A binder for this site on the preprotein translocase subunit TatB, from Bacillota, faces a mixed surface. Helices and an adjoining loop display nonpolar side chains among lysines, an arginine and a glutamate. Covering nonpolar surface generally favors association, but stripping water from the charges beside it carries a cost.

The target sequence, possibly a single domain of the protein: MVDARGCSCPEPVIMIKKALSSKESRYEMMVDSKNALENVTRFVKGEGYDVVVTEENGEYKLVITK

The starting binder, an antibody Fv: VH: EVQLVQSGAEVKKPGSSVKVSCKASGGSSRYYGVSWVRQAPGQGLEWMGAIMPNFGKTNYAQKFQGRVTITADESTSTAYMELSSLRSEDTAVYYCARLNILSWALEYWGQGTLVTVSS VL: NFMLTQPHSVSESPGKTVTISCTRSSGSIGDEEVQWYQQRPGSAPTTVIYENDKRPSGVPDRFSGSIDSSSNSASLTISGLKTEDEADYYCQSLDLSSLTVIFGGGTKLTVL

Backbone model:
């Protein structure tokens, strides 16, 4: 679980890039802005992952899978 | 690969400002920034700040906050660093460097611009 | 922000191996990736190691980087020393909390 709520761009992308180095098949991440959501989604899809997003109270949960 | 070419050397008086340019050629990554690093004679590397245009982010070292302005013109692939209220201790070589924001490596460096501040 | 501390100078003979240390003052050396730059006199720095242990194209494999969590440090190791390796070497990392690039103080390598 990568928690990037309260982080400003580009921190969420840096954080998920670091997590992906573990080469696991599934990750979960939290962000609290649309800009962070868009930047992280673009990055992980470019790395070959699928992403499913759910919104809860202005926060976004990303499930990132291969 | 990326090449960075900086503007030429400058001689400035105390109290004035200098603006150094850094033109990039090559490169296609959106995960980049342009960092500015200076080096006084005989001294080490000192980070001044960076701009990350595709993230709308500009960040400055606390020491230079209020005196430095870093900008970018994407249409000309050129970044600028302006340092105001110059003092003799600002005499240094000023480098631009291409920042990879995923690793925070300074992957490509300009040739350096000597700025001499003397009365 | 944390500091990165390097020895001021190191020296070694041609053909030998030298290791330059880079010790992080607070937090973990493993939290952020470490880069190493070589600067020959009168020249701009160039990257010799990025992301702890990776070499850019054109950097010989006698340059290697490593991380040691027990001493909270990074190391640059240069084997088979050549006179052209005589330069200043800087480590660098990111303080993510402030998005600040942190350089070590630099190490002057003298090759006999």
């Amino acid at each position: 679980m990568v928690d990037a709520r309260g982080c400003s761009c580009p921190e969420p992308v840096i954080m998920i890039k670091k997590a992906l180095s573990s080469k696991e098949s599934r990750y979960e991440m939290m962000v609290d802005s649309k800009n962070a959501l868009e930047n992280v989604t673009r990055f992980v899809k470019g790395e070959g992952y699928d992403v499913v997003v759910t919104e809860e109270n202005g926060e976004y949960k990303l499930v990132i899978t291969k | 690969e990326v090449q960075l070419v900086q503007s030429g050397a400058e001689v400035k008086k105390p109290g004035s400002s200098v603006k150094v340019s850094c033109k990039a050629s090559g490169g296609s990554s959106r995960y980049y920034g342009v960092s500015w690093v200076r080096q006084a004679p005989g001294q080490g590397l000192e980070w001044m700040g960076a701009i990350m245009p595709n993230f709308g982010k500009t960040n400055y070292a606390q020491k230079f906050q209020g005196r430095v302005t870093i900008t970018a013109d994407e249409s000309t692939s050129t970044a600028y660093m302006e340092l105001s209220s110059l003092r003799s201790e600002d005499t240094a070589v000023y480098y631009c460097a291409r920042l990879n924001i995923l690793s925070w490596a300074l992957e490509y460096w300009g040739q350096g611009t000597l700025v001499t501040v003397s009365s | 922000n944390f500091m990165l501390t390097q020895p001021h100078s190191v020296s070694e003979s041609p053909g030998k191996t030298v290791t330059i240390s880079c010790t992080r003052s607070s937090g973990s050396i493993g939290d952020e990736e470490v880069q190493w730059y070589q600067q020959r006199p009168g020249s701009a720095p160039t990257t010799v190691i990025y992301e702890n242990d990776k070499r850019p194209s054109g950097v010989p494999d006698r340059f290697s980087g490593s991380i040691d969590s027990s001493s909270n440090s990074a190391s640059l190791t240069i084997s088979g020393l050549k006179t052209e390796d005589e330069a200043d070497y800087y480590c660098q990392s990111l303080d993510l909390s402030s998005l600040t690039v942190i350089f070590g103080g630099g190490t002057k390598l003298t090759v006999l």

All structures here are computed, as is every judgment of whether a swap helps or harms binding; nothing is measured. Numbering runs sequentially along each chain. Binder residues are marked heavy or light, and all others belong to the target.

At the start, heavy Met52, Phe55 and Ile101 gather around target Pro10, heavy Trp104 rests on target Ile14, and light Glu33 and Glu51 pair with target Lys17. Each variant is built on, and compared with, the best design so far, called the template.

The heavy I101V + light L94M variant is predicted to bind the target better. In CDR-H3, heavy Val101 keeps the isoleucine's contact with target Pro10 using one carbon fewer. Light position 94, in CDR-L3, has no consistent contact before or after. The contacts leave the gain unexplained, and both swaps enter the template.

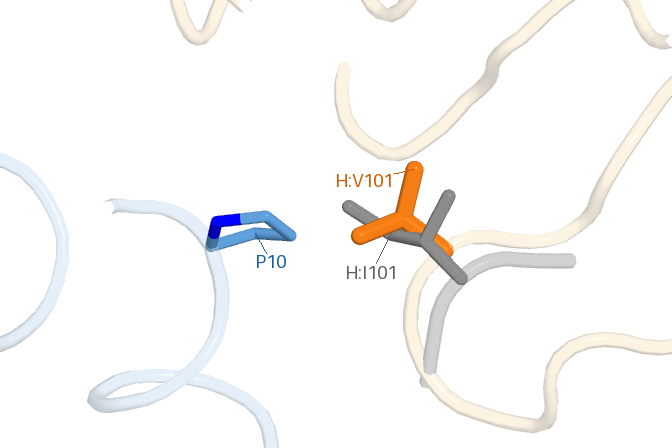
Heavy I101V beside target Pro10, with the old side chain in gray, the new in orange and the target residue in blue. Only one of the repeated predictions is pictured each time, with dashes for its possible hydrogen bonds; the discussion ignores those that don't recur across predictions.

The heavy W104F + light E32Q variant loses a great deal of predicted affinity. In the template, heavy Trp104 covers target Ile14 and light Glu32, in CDR-L1, forms a salt bridge with target Lys18. The swaps shrink a ring and remove a charge, but the variant cannot be placed reliably, so the cause stays open. The template stands.

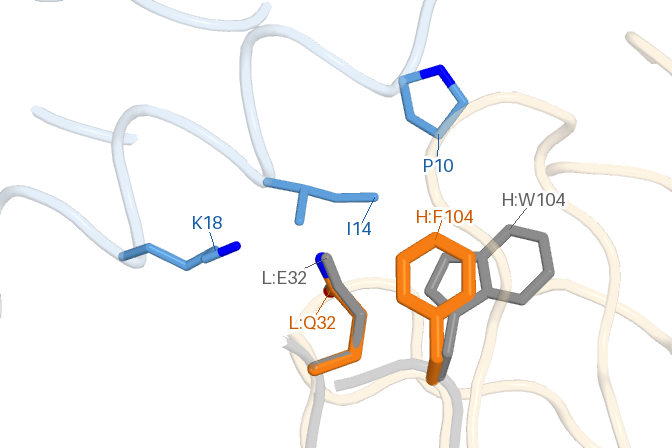
Heavy W104F + light E32Q laid onto the template's pose, with target Pro10, Ile14 and Lys18.

For heavy F55Y + heavy V101T, the prediction is strongly affinity-reducing. Heavy Phe55, in CDR-H2, lies against target Cys9, Pro10 and Asn39, and heavy Val101 meets the same proline. Each swap brings a hydroxyl to this largely nonpolar contact. Burying them may be costly, though no dependable model of the complex supports that inference.

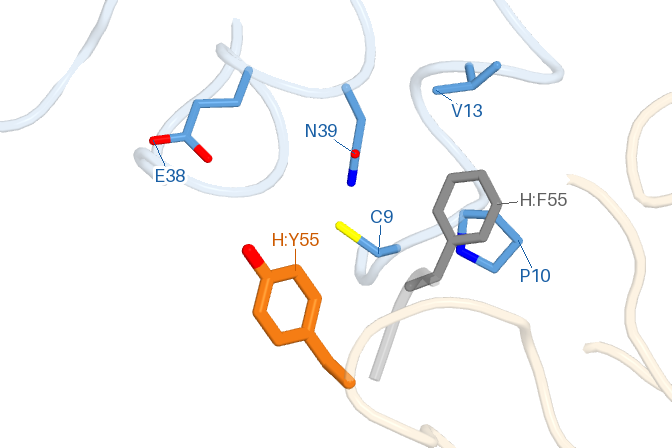
Heavy F55Y laid onto the template's pose, with target Cys9, Pro10, Val13, Glu38 and Asn39.

With light L96T, the antibody is expected to bind worse. Light Leu96, in CDR-L3, lies across target Glu11 and Ile14. Threonine keeps the first contact and adds a hydrogen bond to target Lys18, but gives up the second. The new bond apparently fails to repay the lost hydrophobic contact, and leucine stays.

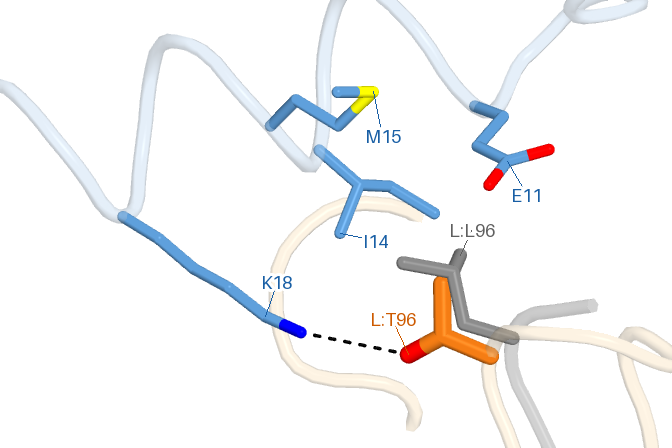
Light L96T with target Glu11, Ile14, Met15 and Lys18.

The heavy R30N + heavy L102V variant loses affinity in the calculation. Heavy Arg30, in CDR-H1, leans on target Arg42 despite their like charges, whereas asparagine only grazes it. Heavy Val102 retains the leucine's partners, target Lys17 and Phe43. Shorter side chains may fit less snugly, outweighing gains such as a hydrogen bond from heavy Tyr31 to the backbone of target Asn39.

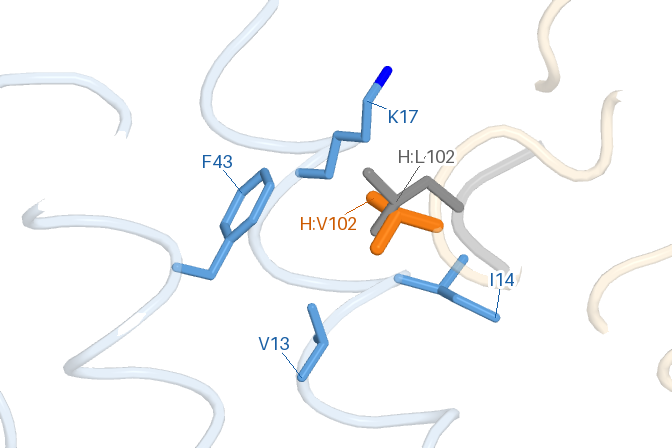
Heavy L102V with target Val13, Ile14, Lys17 and Phe43.

Light S97I + light L99R is computed to be strongly affinity-reducing. In the template's CDR-L3, light Ser97 brushes target Glu11, while light Leu99 sits against target Pro10 and Glu11. Arginine could in principle pair with that glutamate, but no trustworthy binding geometry emerges. Losing the leucine's fit is one possible cause.

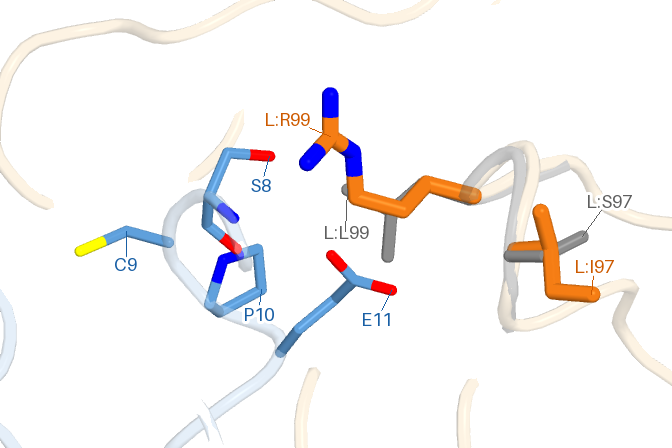
Light S97I + light L99R laid onto the template's pose, with target Ser8, Cys9, Pro10 and Glu11.

The heavy N54D + heavy W104F variant is predicted to bind far worse. The first swap puts a charge where CDR-H2 skims target Asn39, and the second trims the ring over target Ile14. The variant's placement is too uncertain to apportion blame, and the template is unchanged.

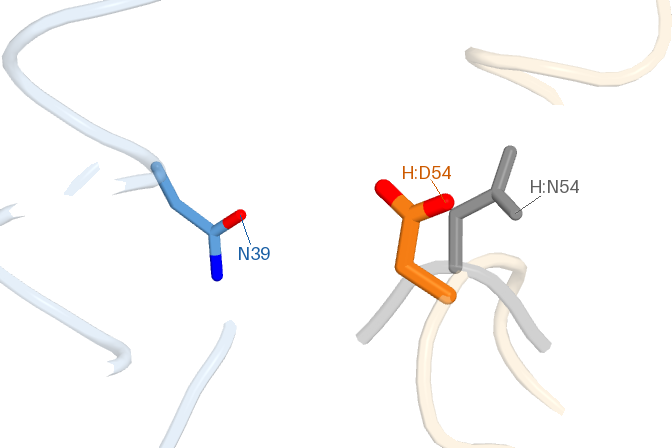
Heavy N54D laid onto the template's pose, beside target Asn39.

The heavy T58I + heavy W104F + light N52D variant gains predicted affinity and becomes the template. Heavy Phe104 covers target Ile14 as tryptophan did, while heavy Phe55 loses touch with target Cys9. Neither heavy position 58 in CDR-H2 nor light position 52 in CDR-L2 holds a steady contact before or after, so the source of the gain is unclear. Phenylalanine is evidently acceptable at heavy 104, which suggests that its earlier setbacks depend on the accompanying swaps.

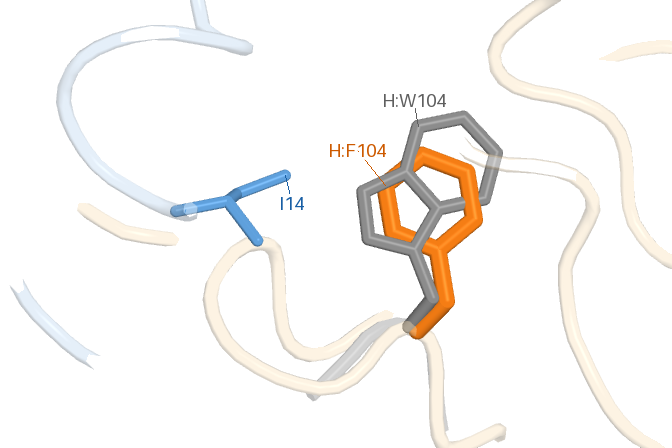
Heavy W104F beside target Ile14.

For heavy R30E + light L99R, the computed verdict is strongly affinity-reducing. Heavy Glu30 replaces a like-charge contact with a salt bridge to target Arg42, and light Arg99 trades the leucine's glancing contacts for a bridge to target Glu11. Elsewhere, although some contacts form, heavy Phe104 leaves target Ile14 and heavy Phe55 leaves target Asn39. Salt bridges compete with water and may be worth less here than the disturbed packing.

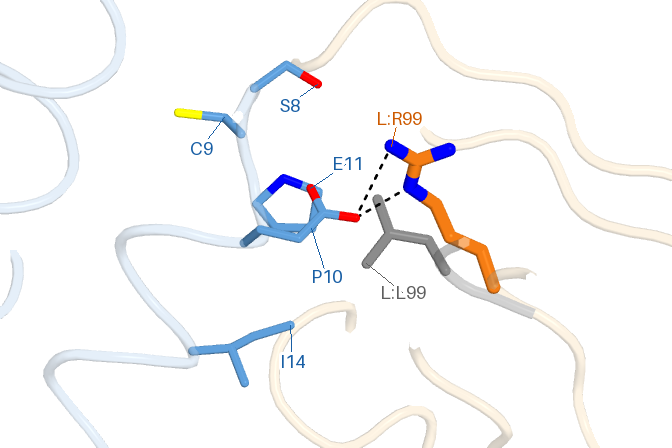
Light L99R with target Ser8, Cys9, Pro10, Glu11 and Ile14.

With light E32Q + light E33D, the antibody is expected to bind better. Light Gln32 surrenders the bridge to target Lys18, but light Asp33 engages both target Lys17 and Lys18, where glutamate reached only the first. Light Glu51 and Asp52 gain bridges to these lysines, and light Leu96 reaches target Met15. This network plausibly outweighs the loss of two CDR-H2 contacts and a backbone hydrogen bond from light Asp31. Both swaps are kept.

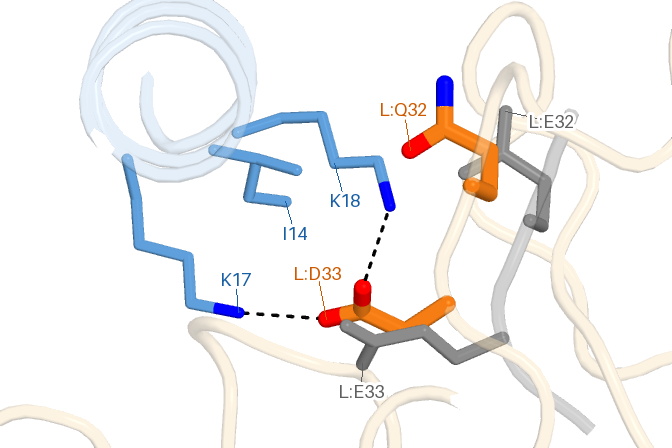
Light E32Q + light E33D with target Ile14, Lys17 and Lys18.

The heavy R30W + heavy F104L + light D52R variant suffers a large loss of modelled affinity. Heavy Trp30 spreads beyond target Arg42 to Asn39 and Phe43, and heavy Leu104 still meets target Ile14. Light Arg52, however, forfeits the bridge to target Lys18, and light Asp33 loses both of its own. A positive charge probably disrupts the acidic cluster, although its effect is not isolated.

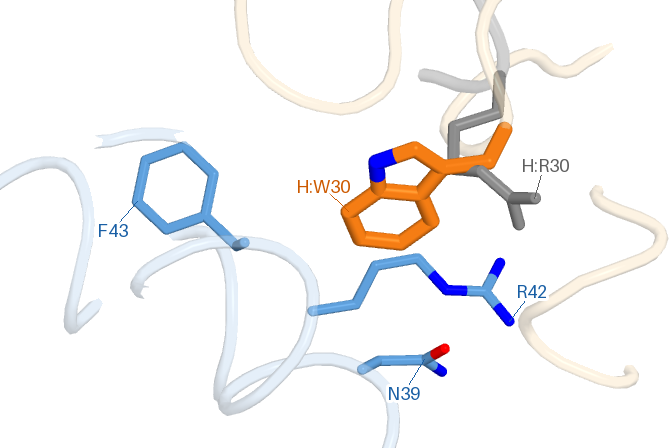
Heavy R30W with target Asn39, Arg42 and Phe43.

Heavy K57F is predicted to be strongly affinity-reducing. Heavy Lys57, in CDR-H2, hydrogen-bonds to target Ser8. Phenylalanine settles against target Pro10 instead, and light Leu99 loses contact with target Glu11. Extra nonpolar surface seems a poor substitute for the polar link to this loop, so lysine stays.

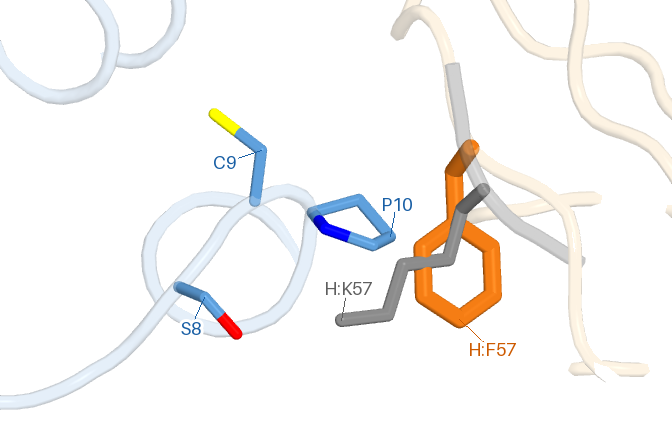
Heavy K57F with target Ser8, Cys9 and Pro10.

The heavy R30Y + light M94Y + light L99Y variant is computed to bind far worse. Heavy Tyr30 lets go of target Arg42, and light Tyr94 only skims target Ile14, against which the template's methionine now rests. Light Tyr99 gains a hydrogen bond to target Glu11 but loses target Pro10. Rigid rings may follow this surface less well than the flexible chains they replace.

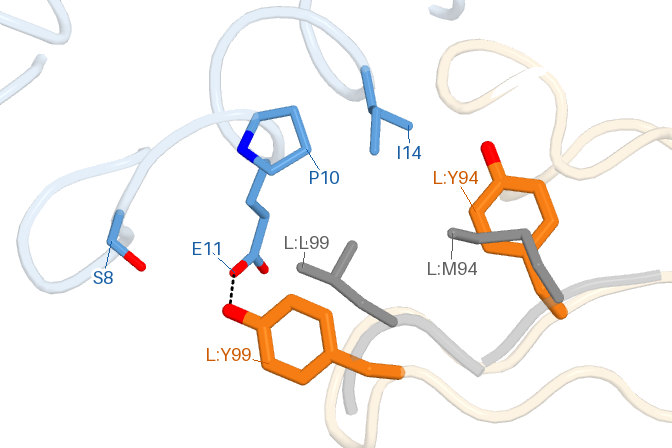
Light M94Y + light L99Y with target Ser8, Pro10, Glu11 and Ile14.

The heavy Y32D variant gains predicted affinity and becomes the template. Neither tyrosine nor aspartate at this CDR-H1 position makes lasting contact with the target. Longer-range attraction to the site's basic residues or a shift in loop shape could contribute, but the contacts offer no explanation.

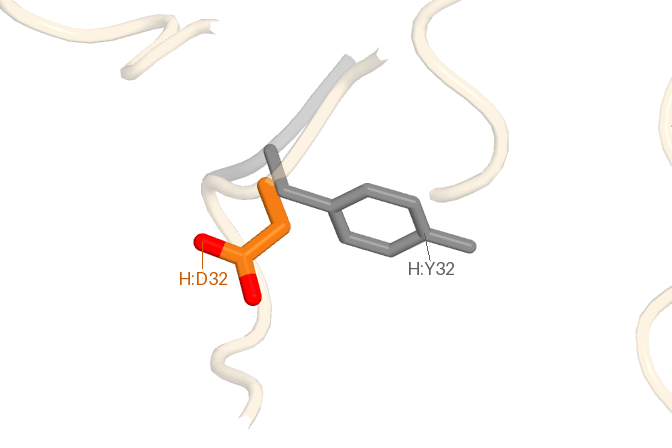
Heavy Y32D, with no target residue near enough to be drawn.

For light Q32E + light L99F, the prediction is strongly affinity-reducing. The restored light Glu32 merely grazes target Lys18, without its former salt bridge or the glutamine's slight contact with target Ile14. Light Phe99 keeps the leucine's partners, target Pro10 and Glu11, but light Met94 loses target Ile14 and light Leu96 loses target Met15. The bulkier ring may displace CDR-L3, though either swap could be responsible. Neither is kept.

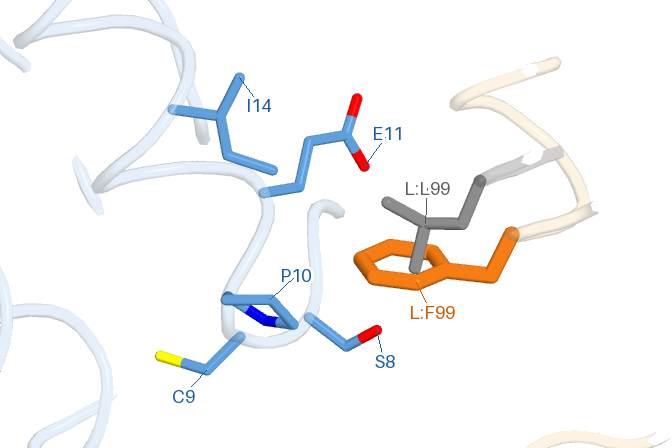
Light L99F with target Ser8, Cys9, Pro10, Glu11 and Ile14.

The best design therefore carries heavy Y32D + T58I + I101V + W104F and light E32Q + E33D + N52D + L94M. It is predicted to bind far better than the starting antibody, and its interface is modelled with confidence.

Its sequence: VH: EVQLVQSGAEVKKPGSSVKVSCKASGGSSRYDGVSWVRQAPGQGLEWMGAIMPNFGKINYAQKFQGRVTITADESTSTAYMELSSLRSEDTAVYYCARLNVLSFALEYWGQGTLVTVSS VL: NFMLTQPHSVSESPGKTVTISCTRSSGSIGDQDVQWYQQRPGSAPTTVIYEDDKRPSGVPDRFSGSIDSSSNSASLTISGLKTEDEADYYCQSMDLSSLTVIFGGGTKLTVL

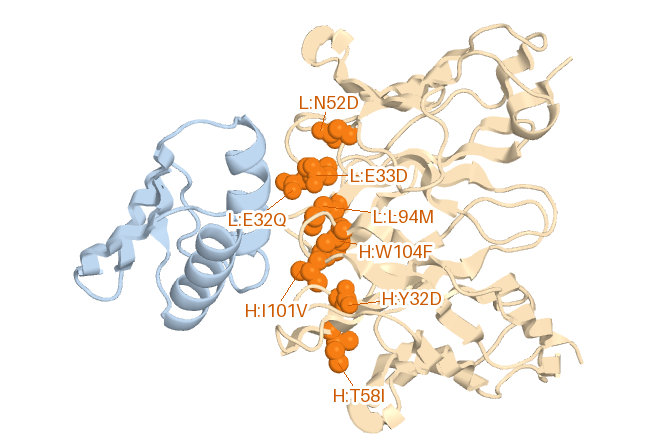
The final complex, with the target in pale blue, the binder in pale orange and side chains that differ from the start as orange spheres.

The predictions favor a close-fitting nonpolar surface beside an acidic cluster. Heavy Phe55, heavy Val101 and light Leu99 surround target Pro10. Heavy Phe104, light Met94 and light Leu96 cover target Ile14, and heavy Leu102 lies against target Lys17 and Phe43. Carboxylates at light 33, 51 and 52 answer target Lys17 and Lys18. Single swaps also support lysine at heavy 57 and, for no visible reason, aspartate at heavy 32.

The predictions disfavor threonine at light 96 and phenylalanine at heavy 57. On the weaker evidence of combined swaps, they also argue against hydroxyls at heavy 55 and 101, a positive charge in the acidic cluster, arginine or an aromatic ring at light 99, and replacing heavy Arg30 merely because it faces another arginine. A new hydrogen bond or salt bridge is not expected to pay when it comes at the cost of packing on target Ile14.